# Nanobody against a dynein light chain roadblock protein: what each substitution did at the interface

Target, dynein light chain roadblock from *Micromonas* (possibly one domain of it): MASNEVEEAVKRINSHKGVMGVLVVNYDGVPIKTSMEAAETVQHAALITHFTQKAKGVIKQLDPDNEVTFLRVRSKKHEILIAPDENYILVVLQNPGSAFVNE

Starting nanobody (VHH), 120 residues: QVQLQESGGGLVQPGGSLRLSCAASGLTSGINFMSWYRQAPGKERELVATTLGPGFLTQYADSVKGRFTISRDNAKNTVSLQMNSLKPEDTAVYYCNLEDLFSRSGYDYWGQGTQVTVSS

Predicted starting complex, target first:
Amino acid sequence: MASNEVEEAVKRINSHKGVMGVLVVNYDGVPIKTSMEAAETVQHAALITHFTQKAKGVIKQLDPDNEVTFLRVRSKKHEILIAPDENYILVVLQNPGSAFVNE
Amino acid sequence: QVQLQESGGGLVQPGGSLRLSCAASGLTSGINFMSWYRQAPGKERELVATTLGPGFLTQYADSVKGRFTISRDNAKNTVSLQMNSLKPEDTAVYYCNLEDLFSRSGYDYWGQGTQVTVSS
Repeated sequence: MASNEVEEAVKRINSHKGVMGVLVVNYDGVPIKTSMEAAETVQHAALITHFTQKAKGVIKQLDPDNEVTFLRVRSKKHEILIAPDENYILVVLQNPGSAFVNE
Repeated sequence: QVQLQESGGGLVQPGGSLRLSCAASGLTSGINFMSWYRQAPGKERELVATTLGPGFLTQYADSVKGRFTISRDNAKNTVSLQMNSLKPEDTAVYYCNLEDLFSRSGYDYWGQGTQVTVSS
């Protein structure tokens, strides 16, 4: 994996309206690249990696020919958008009221 | 190698609607932005709409907000652009673009374009 390419991807995502944070993490919960503070990064990396693996397991148990392509968790204060890839997980924290205005 | 094929362009009267479609083949990663750009004669190519997934990091150019809707079917690797309330200023060649965020072999793939003409 080329670290410069990951850095450019993070910059592109972080420039989108409403993005509050970007994290790329491997499946061992190790942060690869982040736009967030160190303590926040560690907490999200650990919790979201675990959550993602559980979600993947649920989908496989329900249908072994299926797989998770992304997860969207909307809470009272924000959204966490999770896009798993073969080797790592892209995590985006987003303000739900700003990036999807279609008016 | 990733290949993009646009369809749906044509001639339409002002106030009309068109739906553009773009099919992607040859993908090696599931994490990519799919976007629509347009280029009018004598102008630079401009971003119209982009999305990473359904309702996920979706953005529009100010000139098309409220009139155009980008939608995406990840299972079929297709992106569509619903264009409503079309104006003569929307006349351009529309290009599908795919930015593969984690591929080592290339970041940007472009379709050949489809012409949209808004004229009475």

## The site

Roadblock proteins are light chains of the dynein motor complex. The binding changes and structures below all came from a computer model judging predicted complexes; nothing was measured, so whether any of these designs binds is unknown. Numbering runs sequentially along each chain, not by an antibody scheme.

The target's site mixed grease with charge. One helix offered V6, A9 and I13 alongside E5 and R12. The strands added V24, L71, L81, I82, A83 and L90, with R72 among them, and nearby loops brought H16, K17, F70 and Y88.

In the starting pose, the binder's CDR1 placed I31 on target A83 and L90, and F33 on I13 and H16. Its CDR2 set P54 on F70, F56 on L81 and V92, and L57 on I13 and V92, while Q59 hydrogen-bonded to H16. CDR3 laid E99 on R12, L101 on A9 and I13, and F102 on V6 and Y88.

## The CDR1 edge and the CDR3 tip

Round 1 combined G30K in CDR1 with Q59D in CDR2. The pair performed on a par with the starting design in silico, so the start remained the running best. G30 had made only slight contact with target D85; K30 formed a salt bridge with E67. At the other site, Q59's hydrogen bond and packing against H16 shrank to a light touch from D59. A gain at one end may have offset a loss at the other.

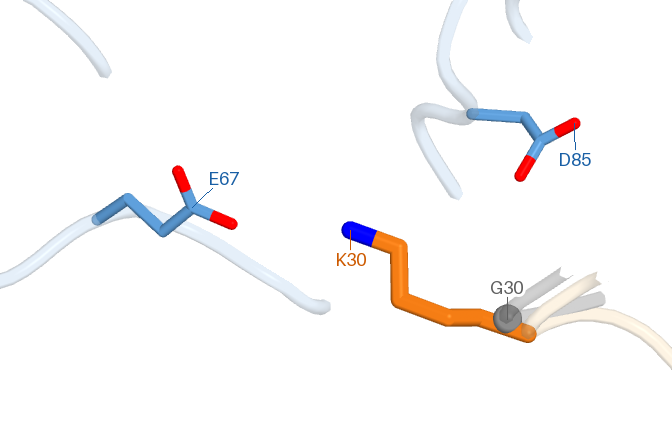
Close-up of G30K, with the old side chain in gray, the new one in orange and target residues E67 and D85 in blue. These views use one predicted model apiece and draw its polar contacts as dashes; the text follows the consensus of the predictions, so the two can differ.

Round 2 tried F102L plus Y107R, both in CDR3. It underperformed the running best in silico and was dropped. F102 had sat against target V6 and Y88, whereas Y107 had no steady contact to lose. The model gave no reliable placement for the variant, so its new contacts can't be read. Leucine is greasy but lacks the aromatic ring, which may have mattered, though Y107R could share the blame.

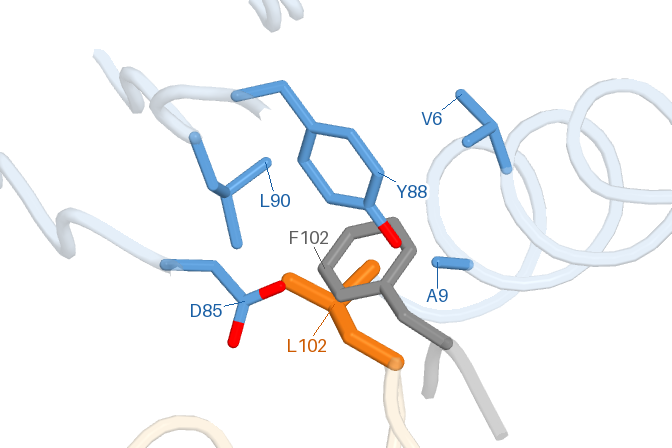
Close-up of F102L, with target residues V6, A9, D85, Y88 and L90.

## The CDR2 loop

Round 3 changed two CDR2 residues, P54G plus F56Q. This pair also underperformed in silico, leaving the start in place. P54 had rested on target F70, and F56 on L81 and V92. Both replacements gave up greasy surface, a plausible reason for the drop, but the variant's pose was too uncertain to show what replaced those contacts or which change cost more.

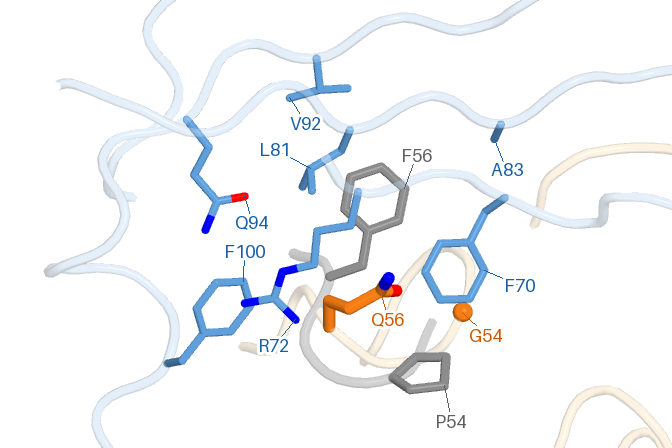
Close-up of P54G and F56Q, the variant laid onto the earlier design's pose, with target residues F70, R72, L81, A83, V92, Q94 and F100.

Round 4 stayed in the same loop with L57A plus T58I. Again the variant underperformed in silico, and the start was kept. L57 had packed on target I13 and V92, while its neighbor T58 only brushed A99 and F100. Alanine is much smaller than leucine and probably filled that greasy spot less well. No dependable pose was available to confirm it.

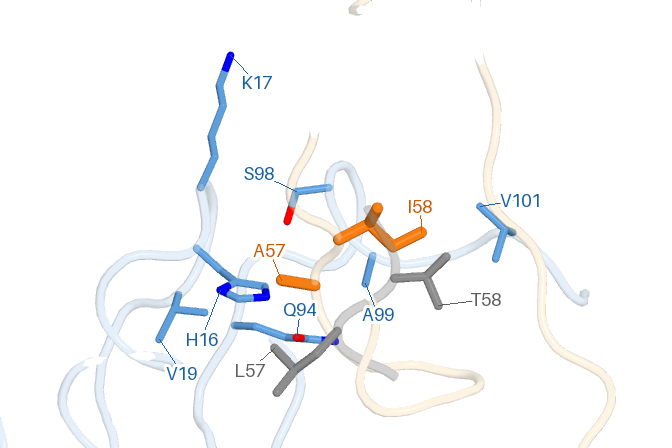
Close-up of L57A and T58I, with target residues H16, K17, V19, Q94, S98, A99 and V101.

Round 5 joined F56W in CDR2 to D100R in CDR3. This design outperformed the start in silico and became the running best, carrying W56 and R100 forward. F56 had packed on target L81 and V92; W56 packed on F70 instead. Position 100 had no steady contact before or after. Elsewhere, the backbones of I31 and L57 gained hydrogen bonds to D85 and H16, and T50 gained one to R12. Tryptophan's larger aromatic surface may have suited F70, but the round can't separate it from D100R.

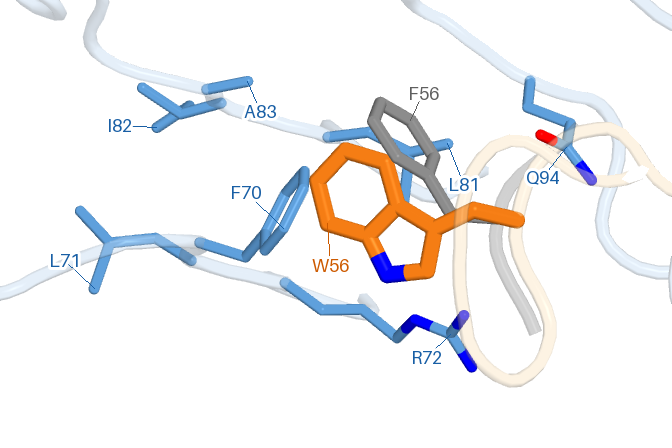
Close-up of F56W, with target residues F70, L71, R72, L81, I82, A83 and Q94.

## The core side chains of the three loops

Round 6 made three substitutions, F33D in CDR1 plus L101W and R104V in CDR3. It underperformed the running best by a wide margin in silico and was discarded. F33 had packed on target R12, I13 and H16, and L101 on A9 and R12, while R104 only grazed E5. F33D put a charge where a greasy ring had been, a likely problem beside I13. With no trustworthy pose and three changes at once, the blame can't be divided.

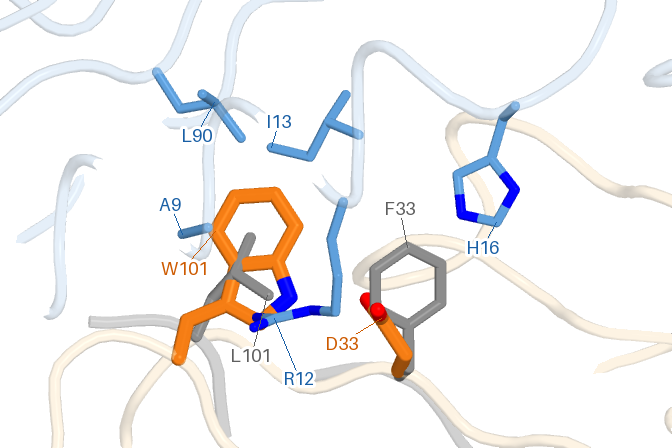
Close-up of F33D and L101W, with target residues A9, R12, I13, H16 and L90.

Round 7 paired W56P with Y107R. The result underperformed badly in silico, so W56 stayed. That tryptophan had been packing on target F70, while Y107 still had no steady contact. Proline is smaller and has no aromatic ring, so lost contact with F70 is a reasonable suspicion. The predicted pose was too unsure to test it, and Y107R remained a second suspect.

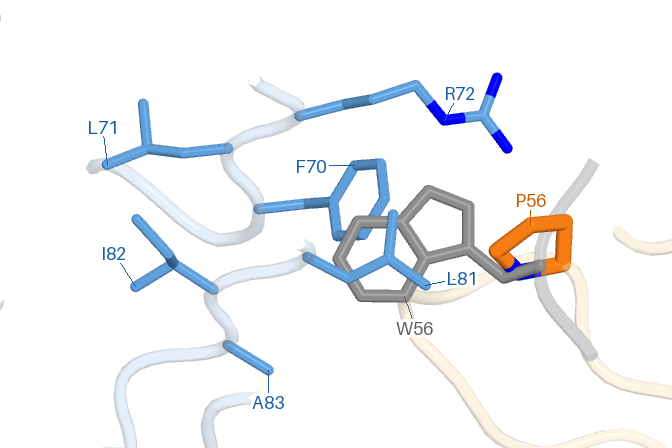
Close-up of W56P, with target residues F70, L71, R72, L81, I82 and A83.

Round 8 brought together I31P, L52F and F102I, one from each CDR. It underperformed in silico, though less severely than the previous two rounds, and was not kept. This time the pose was readable. P31 still packed on target A83 and D85 and added Y88 and L90, but the backbone hydrogen bond from position 31 to D85 was gone. F52 reached L90. I102 held V6, A9 and Y88 and touched M1, yet lost F102's contacts with V24, D85 and L90. G55's backbone hydrogen bond to R72 and L57's packing on I13 also disappeared, while P54 gained F70. Isoleucine's smaller, non-aromatic side chain may explain the narrower reach at 102.

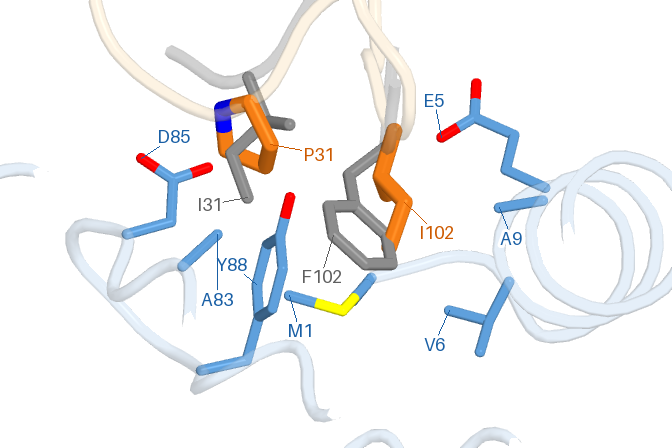
Close-up of I31P and F102I, with target residues M1, E5, V6, A9, A83, D85 and Y88.

## The rim from CDR1 to CDR3

Round 9 returned to G30K, now with T58I and S103V. The trio outperformed the running best in silico and replaced it, so K30, I58 and V103 were carried forward. K30 now packed on target F70 and its side chain hydrogen-bonded to the backbone of P84, rather than pairing with E67 as in round 1. I58 lightly touched H16 and F100, and V103 merely grazed E5, as S103 had. P54 gained F70, and L57 gained V19 and Q94; I31 lost its contacts with D85, and F33 lost I13. Lysine's long chain, with a charged end, could plausibly serve both the ring and the polar backbone, but the three changes were never separated.

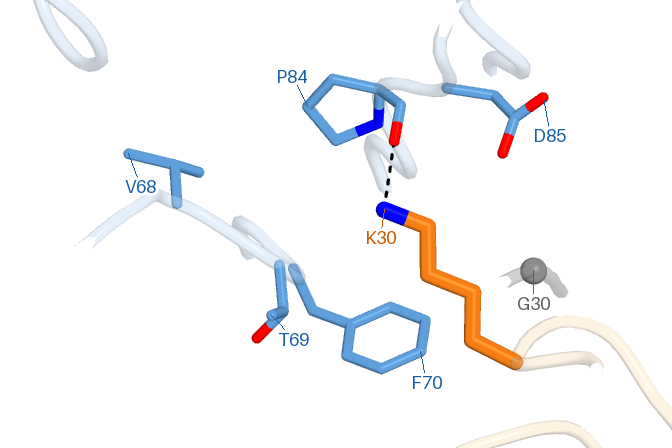
Close-up of G30K, with target residues V68, T69, F70, P84 and D85.

Round 10 altered I31L in CDR1, plus E99Y and L101D in CDR3. It fell far short of the running best in silico and was rejected. I31 had packed on target A83 and L90, E99 had formed a salt bridge with R12, and L101 had packed on R12 and I13. E99Y removed the negative charge facing R12, which probably hurt. The contributions of the other two are unknown, since the variant had no believable pose.

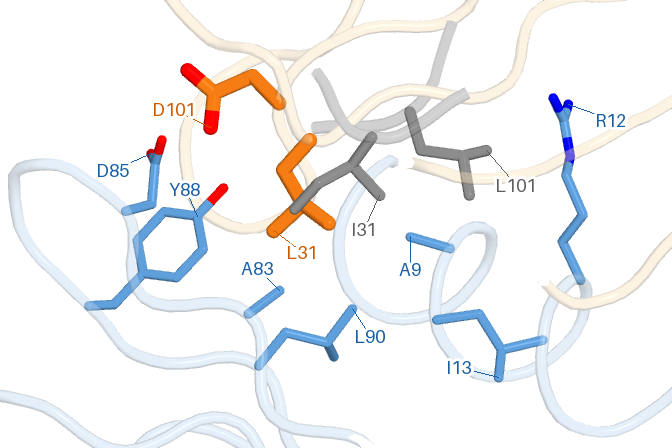
Close-up of I31L and L101D, with target residues A9, R12, I13, A83, D85, Y88 and L90.

Round 11 tested E99D plus F102S, both in CDR3. This pair underperformed heavily in silico, and the running best stood. D99 kept the salt bridge with target R12 and even added a hydrogen bond to H16. F102, however, had packed on V6, A9, V24, Y88 and L90, and S102 offered only a backbone hydrogen bond to R12. The binder also settled in a different pose. Losing a large greasy side chain for a small polar one is the likeliest reason, since the charge pairing survived.

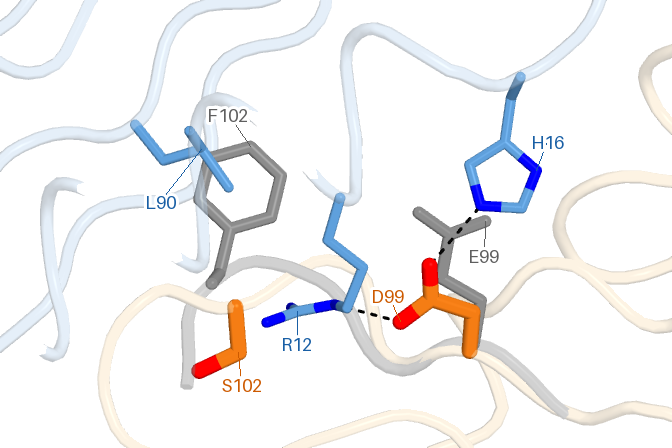
Close-up of E99D and F102S, the old binder laid onto the new pose, with target residues R12, H16 and L90.

Round 12 replaced K30F and F33Q in CDR1, along with I58H in CDR2. The outcome was another large underperformance in silico, and nothing was carried over. K30 had packed on target F70 and bonded to the backbone of P84; F33 had packed on R12; I58 had only brushed H16 and F100. Phenylalanine could still stack on F70 but can't supply a side-chain hydrogen bond, a possible part of the loss. No clear pose emerged to weigh the three.

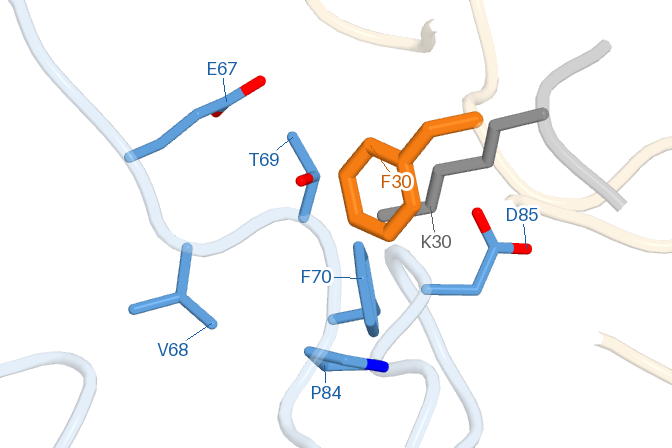
Close-up of K30F, with target residues E67, V68, T69, F70, P84 and D85.

## CDR2 over the strands, with its CDR3 neighbors

Round 13 swapped I31T in CDR1 with L57V and I58T in CDR2, the last restoring the starting residue. It underperformed by a large margin in silico, so the running best was unchanged. I31 had packed on target A83 and L90. L57 had been busier, packing on H16, V19, L81, V92 and Q94 while its backbone hydrogen-bonded to H16. I31T and L57V both trimmed greasy surface, which may have weakened the predicted fit, but the new contacts could not be resolved.

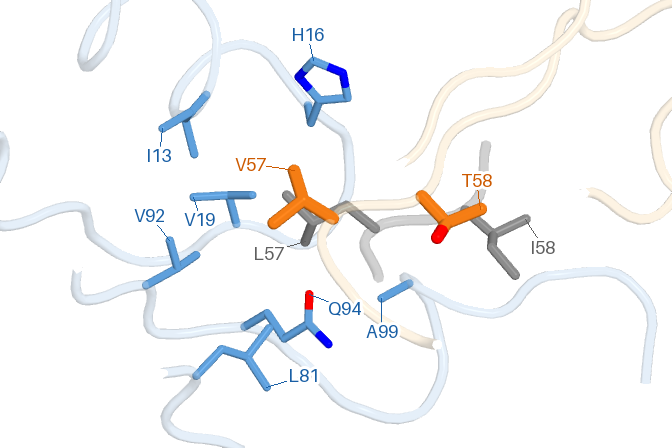
Close-up of L57V and I58T, with target residues I13, H16, V19, L81, V92, Q94 and A99.

Round 14 coupled W56F, a return to the starting residue, with F102S. The pair underperformed strongly in silico and was set aside. W56 had spread over target F70, R72, L81 and I82, and F102 over V6, A9, V24, Y88 and L90. F102S removed most of a greasy side chain, as in round 11, and is a sufficient suspect by itself. How much W56F added can't be told, and the pose was not dependable.

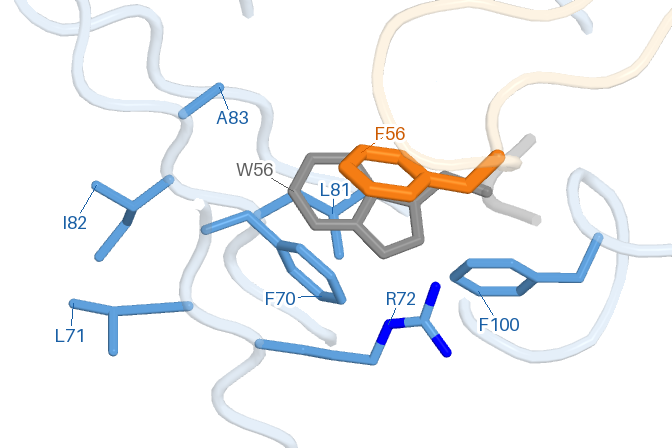
Close-up of W56F, with target residues F70, L71, R72, L81, I82, A83 and F100.

Round 15 brought back Q59D, this time with R104K in CDR3. The design outperformed the running best in silico and took its place, with D59 and K104 retained. Q59 had hydrogen-bonded to target H16 and packed on H16 and F100; D59 instead formed a salt bridge with K17. K104 still packed on E5 but no longer showed R104's salt bridge. F33 gained H16, while I31 lost A83. The new pairing of opposite charges at K17 is a reasonable explanation, though R104K came along with it.

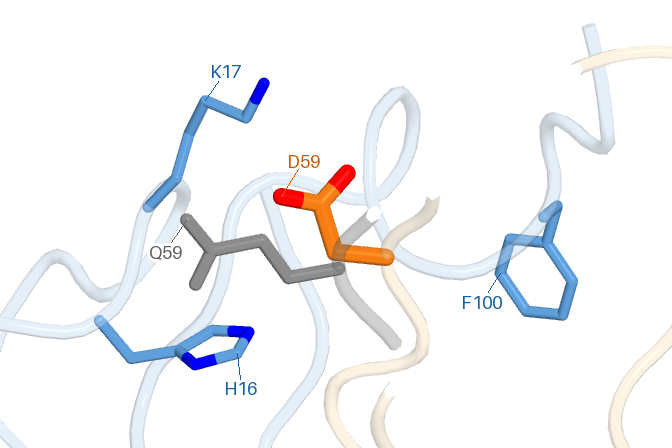
Close-up of Q59D, with target residues H16, K17 and F100.

Round 16 enlarged two side chains, P54L in CDR2 and L101F in CDR3. It underperformed by a wide margin in silico and was not adopted. P54 had packed on target F70, and L101 on A9, R12 and I13. Both replacements remained greasy, so lost hydrophobicity doesn't account for the result; the added bulk may have fitted poorly. The uncertain pose left that open.

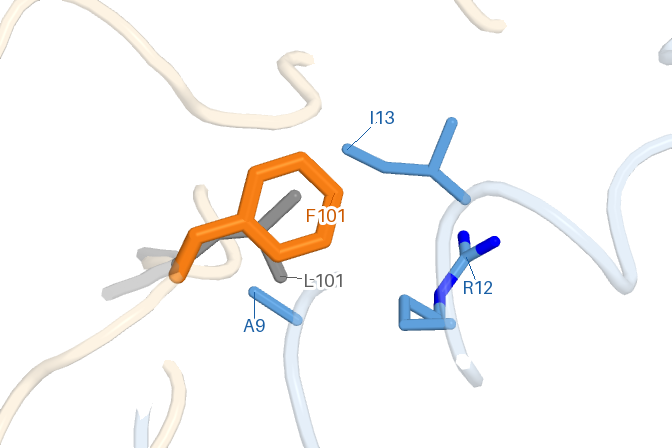
Close-up of L101F, the variant laid onto the earlier design's pose, with target residues A9, R12 and I13.

## The final design

The overall best was the round 15 design, which far outperformed the start in silico. It carried G30K, F56W, T58I, Q59D, D100R, S103V and R104K, and its predicted interface was held with moderate confidence.

Final nanobody: QVQLQESGGGLVQPGGSLRLSCAASGLTSKINFMSWYRQAPGKERELVATTLGPGWLIDYADSVKGRFTISRDNAKNTVSLQMNSLKPEDTAVYYCNLERLFVKSGYDYWGQGTQVTVSS

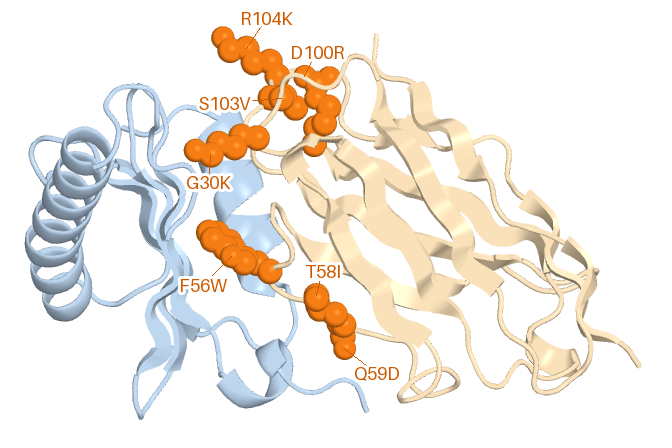
The whole final complex, with the target in pale blue, the binder in pale orange and the side chains that differ from the start as orange spheres.

## What this target wants from a binder

The predictions favored a greasy center with charges placed around it. F102 looked like the main anchor, lying over target V6, A9, V24, Y88 and L90. Leucine, isoleucine and serine there all came with losses, always beside other changes, so a large aromatic is the safest choice. L101 suited A9, R12 and I13; aspartate, tryptophan and phenylalanine all accompanied large losses.

In CDR2, the predictions favored tryptophan at 56 over F70, L81, I82 and A83, and leucine at 57 over H16, V19, L81 and Q94. Proline at 54, resting on F70, was best left alone. In CDR1, I31 and F33 were also worth keeping, with the caveat that neither was ever changed alone.

Charge paid off in the model where it met a partner: E99 with R12, D59 with K17, and K30 reaching the backbone of T69 and P84 while packing on F70. Context mattered, because K30 and D59 together gained nothing in round 1 yet each belonged to a later improvement. K65, a positive charge close to K17, was never tested.

The things to avoid, on these predictions, are polar or shrunken replacements at the greasy positions, extra bulk at 101, and loss of the negative charge at 99. Y107R appeared only in losing pairs, so it is a doubtful choice rather than a proven fault. The contributions of D100R, T58I and S103V remain unclear, as their side chains made little or no contact.